# A nanobody against a Rhodobacterales host attachment protein

The target, the protein required for attachment to host cells from Rhodobacterales (possibly one domain of it): MKPVRTLVLIANEKEARLLMNDGAGKGLAELSHFDKATETRYADTPGRSQAAPGAARHGYERPTSEREQNREAFARDVLKITGDAWAAGGYDRFVLSAPPAMLGALRDAMPADLGHALAFDLNKDLLGVAVADLPRHFEDVIVF

The starting nanobody: EVQLVESGGGLVQAGGSLRLSCVASGITSSLYSMAWYRQPPGNERDWVATISQGSKFYADSVKGRFTVSRDNAKNTLYLQMNSLEPEDTATYYCWDKINLIWGQGTLVTVSS

The site centered on target residues Gly115 to Asp121, which run from a helix through a loop into a strand, flanked by Arg107, Val4, Asp92, Arg93, Val141 and Ile142. Numbering is sequential along each chain and follows no antibody scheme. All structures, and every judgment of stronger or weaker binding, came from computation rather than measurement. Each round swapped residues in the working design, the best nanobody so far, and the partners named for those residues belong to the target.

## CDR3 and the patch around Ala119

Round 1 changed Gln53 to His and Ile98 to Trp. Gln53 had hydrogen-bonded to the backbone of Asp121, while Ile98 lay against Ala119, Val141 and Ile142, its backbone bonded to Arg93. The pair was predicted to be very harmful. No reliable complex emerged; tryptophan may have been too bulky, but either swap could have been responsible.

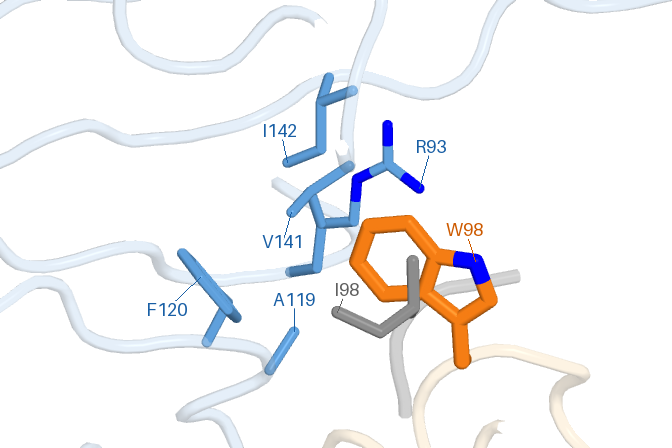
Ile98 to Trp near target Ala119, Val141 and Ile142, with the old side chain gray, the new one orange and target residues blue. Only one of the repeated predictions is pictured each time, with dashes for its possible hydrogen bonds; a bond that most other predictions lack is treated as absent in the text.

Round 2 swapped Leu100 to Thr, where leucine had rested on Val4 and Asp92. The prediction was of great harm, with no dependable placement of the nanobody. Shorter, more polar threonine probably could not supply leucine's hydrophobic contact.

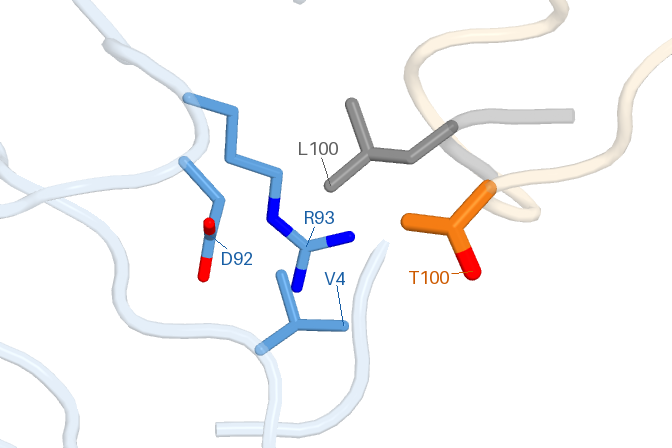
Leu100 to Thr beside target Val4, Asp92 and Arg93.

Round 3 tried Gln53 to Asn and Ile98 to Leu, again at the Asp121 bond and the Ala119 patch. These conservative swaps were predicted to be severely harmful, and the binding mode was unresolved. Shorter reach at 53 or altered branching at 98 might have mattered.

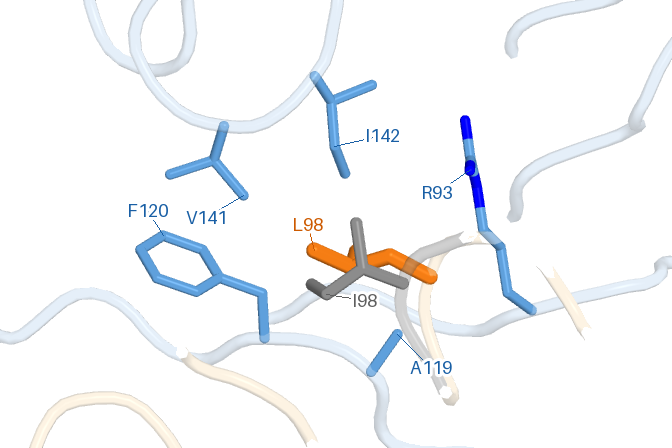
Ile98 to Leu near target Ala119, Val141 and Ile142.

Round 4 combined Lys97 to Met with Ile98 to Val. Lysine had bonded to the backbones of Gly115, His116 and Leu118, next to isoleucine's hydrophobic patch. The combination was predicted to be very helpful and became the working design. Met97 lay along Ala117, Leu118 and Ala119, Val98 kept Ala119 and Val141, and the binder's Ser33 and Thr50 gained bonds to target backbone. Removing a charge and trimming bulk may have improved the fit, though neither swap was tested alone.

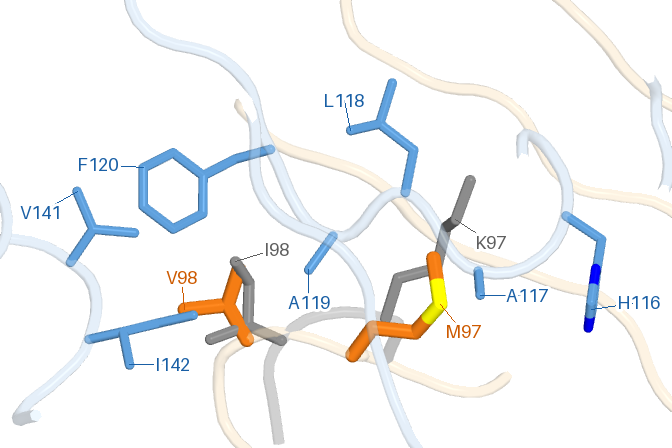
Lys97 to Met and Ile98 to Val beside target His116 through Phe120, Val141 and Ile142.

In round 5, Ser55 to Gly accompanied Val98 to Thr. Serine had grazed Arg107, and valine had touched Ala119 and Val141. Substantial harm was predicted, and no trustworthy arrangement was found. A hydroxyl may have suited the nonpolar patch poorly, or glycine may have loosened CDR2.

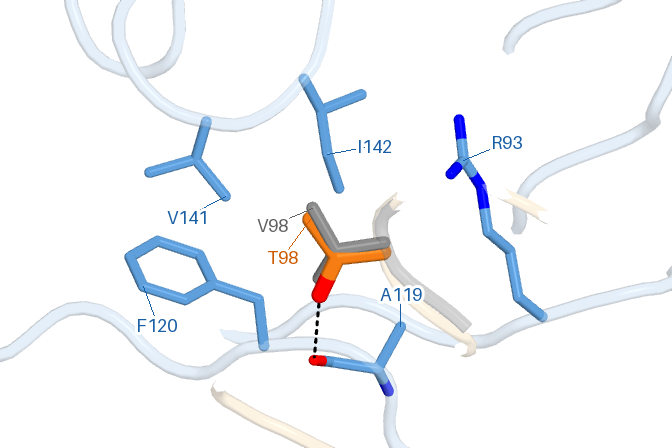
Val98 to Thr near target Ala119 and Val141.

## CDR2, CDR3 and the stretch from His116 to Asn123

Round 6 changed only Gly54 to Phe, at a position that had just brushed Arg107. This was predicted to be strongly harmful. Yet the ring contacted Leu103, Asp121, Leu122 and Asn123, and its backbone bonded to Arg107 and Asp121. Elsewhere, the binder's Ser33 lost its main-chain bond with Ala119, and Phe57 left Pro111 and Ala112. Those losses may have outweighed the gains.

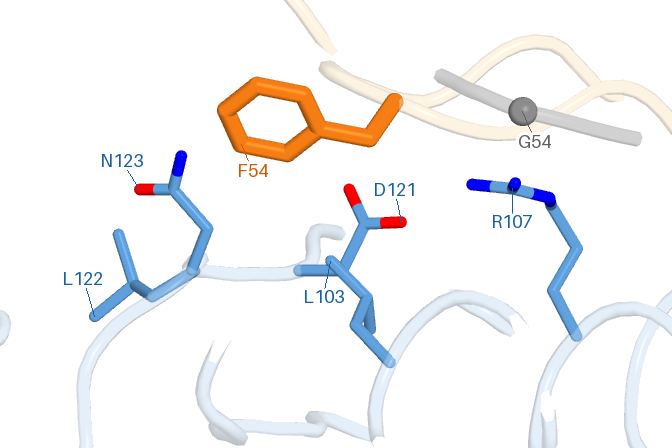
Gly54 to Phe among target Leu103, Arg107, Asp121, Leu122 and Asn123.

Round 7 paired Tyr58 to Lys, at a glancing contact with Ala112, with Val98 to Phe, against Ala119 and Val141. The result was predicted to be highly harmful. Lys58 remained peripheral, Phe98 only skimmed Arg93, and the binder's Gln53 lost its bond to Asp121. The ring apparently did not fit where valine had.

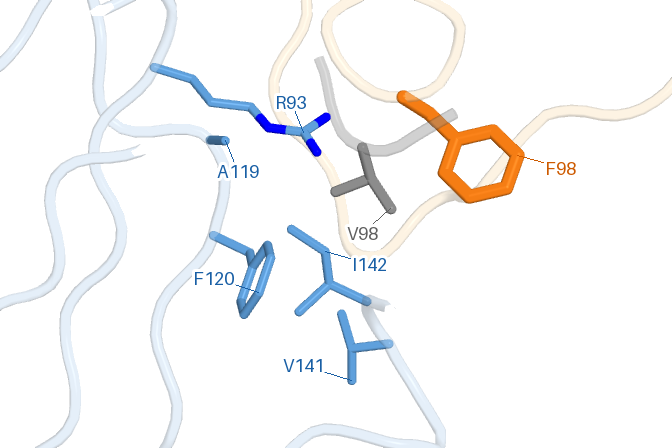
Val98 to Phe near target Arg93, Ala119 and Val141.

Round 8 brought Gln53 to Tyr and Val98 to Ile. Glutamine had touched Phe120 and bonded to Asp121, while valine still met Ala119 and Val141. Here the predicted harm was large. Ile98 added contacts with Arg93, Phe120 and Ile142, but Tyr53 made only faint ones, so losing glutamine's bond was a plausible cause.

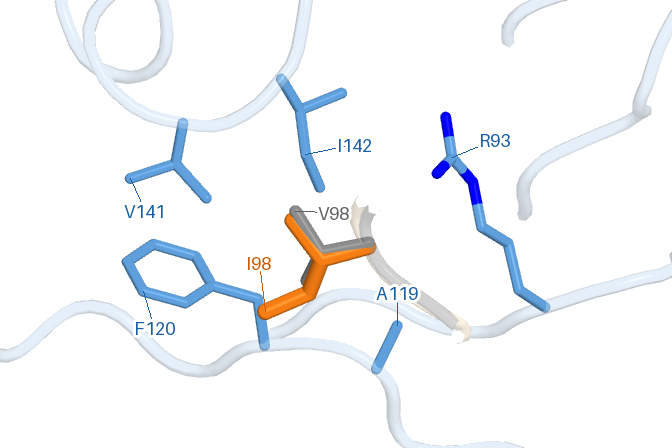
Val98 to Ile near target Arg93, Ala119, Phe120, Val141 and Ile142.

Round 9 joined Gly54 to Phe, beside Arg107, with Met97 to Asn, where methionine had covered Ala117 through Ala119. Together they were predicted to be helpful, and both were carried forward. Phe54 made the same contacts as in round 6, Asn97 bonded to the backbone of His116, and the binder's Tyr37 also gained a bond to His116. Since Phe54 alone had fared badly, Asn97 made the difference in this setting, perhaps because its small amide suited the exposed backbone. Asn97 was never tested without Phe54.

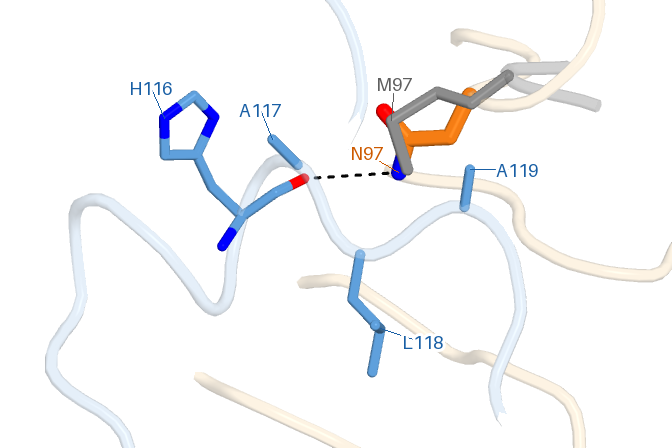
Met97 to Asn beside target His116 through Ala119.

## CDR1 and the backbone of Leu118 and Ala119

Round 10 swapped Ser33 to Gly. Serine had touched Ala119 and bonded to the backbone of Leu118. Removing the side chain was predicted to be helpful, and Gly33 entered the working design. The main-chain bond with Ala119, lost in round 9, returned, and the binder's Asn97 now touched and bonded to Leu118. Glycine probably let the two backbones approach more closely.

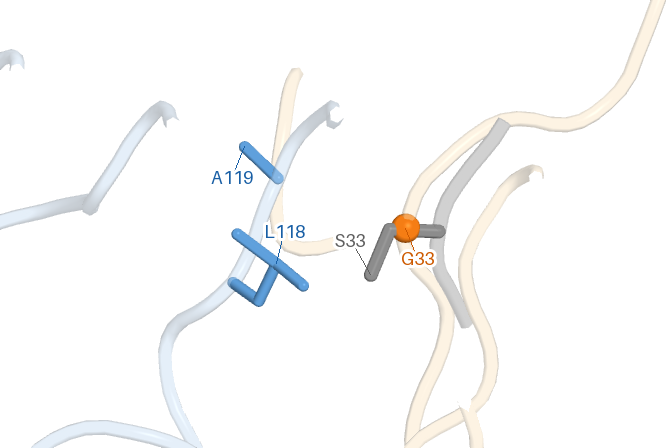
Ser33 to Gly beside target Leu118 and Ala119.

## The surface from Arg107 to Asp121

Round 11 introduced Ser52 to Asp and Val98 to Tyr. Serine had touched Leu118 and bonded to Asp121; valine sat on Ala119 and Val141, its backbone bonded to Arg93. The swaps were predicted to be very harmful, leaving no credible complex. Repulsion between the two aspartates and crowding at 98 were both possible.

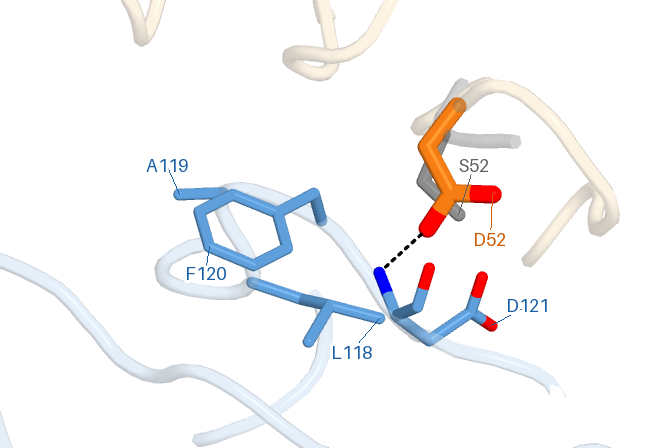
Ser52 to Asp near target Leu118 and Asp121.

Round 12 tested Ser55 to Arg and Asn97 to Tyr. Serine had contacted Arg107 and bonded to Asp121, while asparagine bonded to the His116 and Leu118 backbones. A markedly harmful effect was predicted. Arg55 bonded to the backbone of Arg107, and Tyr97 reached Arg93 and kept His116 but lost Leu118. The binder's Ser52 also let go of Leu118 and Asp121, suggesting that the larger side chains disturbed the hydrogen-bond network.

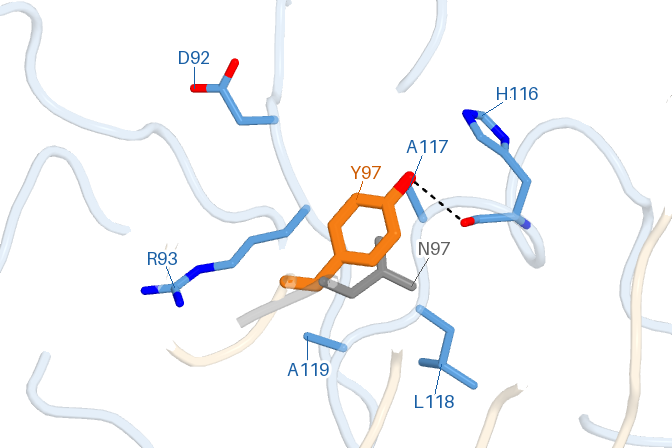
Asn97 to Tyr near target Arg93 and His116 through Ala119.

Round 13 changed Thr50 to Gln and Phe57 to Met. Threonine had bonded to the backbone of His116, and the ring had spanned Arg107, Met110, Gly115 and Leu118. This pairing was predicted to do serious harm. Gln50 bonded to Gly115 instead, and Met57 scarcely reached Gly115 and Leu118. Longer glutamine may have held this region apart.

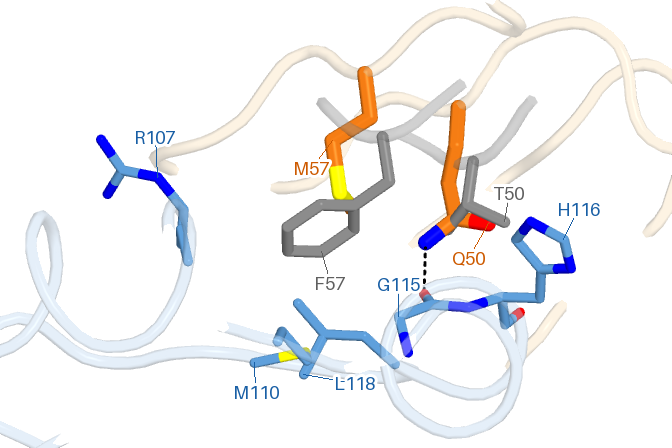
Thr50 to Gln and Phe57 to Met near target Arg107, Met110, Gly115, His116 and Leu118.

Round 14 combined Gln53 to Tyr, where glutamine had touched Phe120, with Phe57 to Met at the same four-residue patch. It was predicted to be harmful, though less so than round 13. Tyr53 kept the backbone bond to Asp121 but lost Phe120, and Met57 held Met110, Gly115 and Leu118 but lost Arg107. Either loss could have contributed.

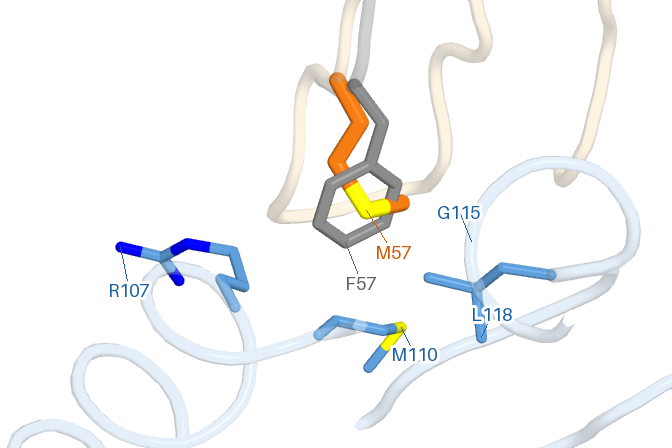
Phe57 to Met near target Arg107, Met110, Gly115 and Leu118.

Round 15 made the swaps Gly33 to Met, at the main-chain bond with Ala119, and Phe57 to Arg, at the patch around Met110. Severe harm was predicted, and the nanobody could not be placed with confidence. Methionine may have pushed the backbones apart, while arginine would have brought positive charge near Arg107.

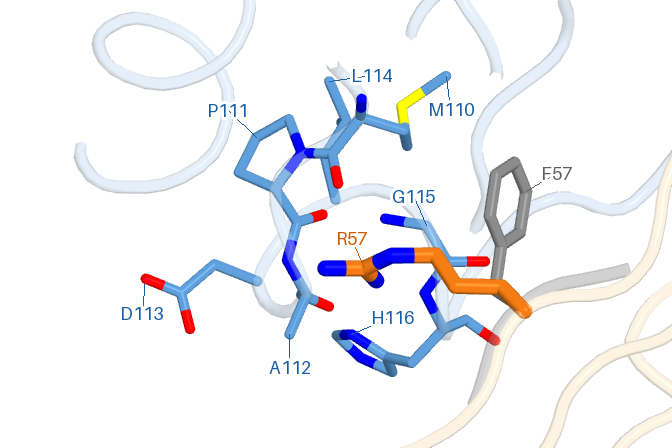
Phe57 to Arg, laid onto the earlier design's pose, near target Met110 through His116.

Round 16 put together Ser52 to Arg and Asn97 to Tyr, replacing residues that had touched Leu118 and bonded to Asp121 and His116, respectively. The pair was predicted to be very harmful and gave no convincing structure. Arginine could in principle pair with Asp121, but there may have been too little room at either position.

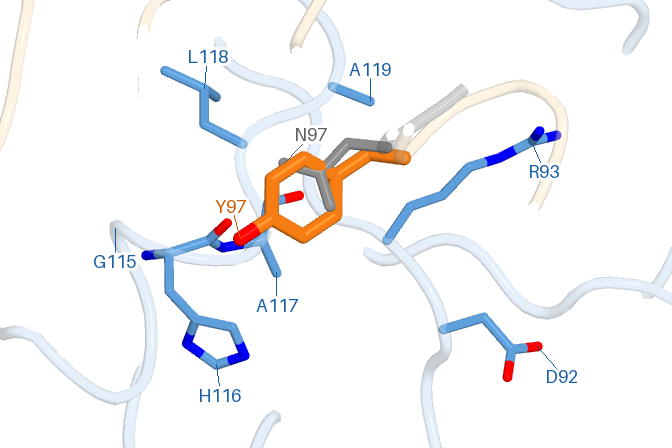
Asn97 to Tyr, laid onto the earlier design's pose, near target Arg93 and Gly115 through Ala119.

## The whole interface

The best design came from round 10 and carried Gly33, Phe54, Asn97 and Val98. Its interface was modelled confidently, and it was predicted to bind far better than the starting nanobody.

Its sequence: EVQLVESGGGLVQAGGSLRLSCVASGITSSLYGMAWYRQPPGNERDWVATISQFSKFYADSVKGRFTVSRDNAKNTLYLQMNSLEPEDTATYYCWDNVNLIWGQGTLVTVSS

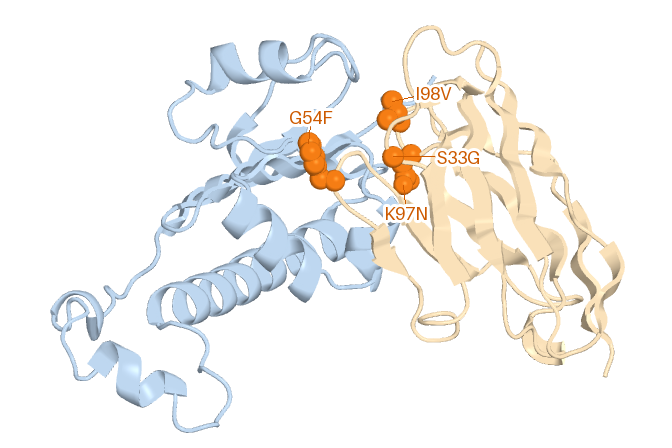
The final complex, with the target pale blue, the binder pale orange and side chains differing from the start as orange spheres.

The predictions favor a close fit along target Gly115 to Asp121, with small binder residues making hydrogen bonds: Gly33 to Ala119, Asn97 to His116 and Leu118, Thr50 to His116, and Ser52 and Ser55 to Asp121, alongside Gln53 on Phe120. Around these, they favor hydrophobic side chains: compact Val98 on Ala119 and Val141, Leu100 on Val4, Phe57 on Met110 and Leu118, and Phe54 by Leu103 and Leu122, which helped only together with Asn97.

They disfavor threonine at 100 and, less certainly because those swaps came in pairs, bulk at 33, 50, 97 or 98, charge at 52, 55 or 57, and replacing Gln53 or Phe57. Extra contacts alone were not enough to improve predicted binding.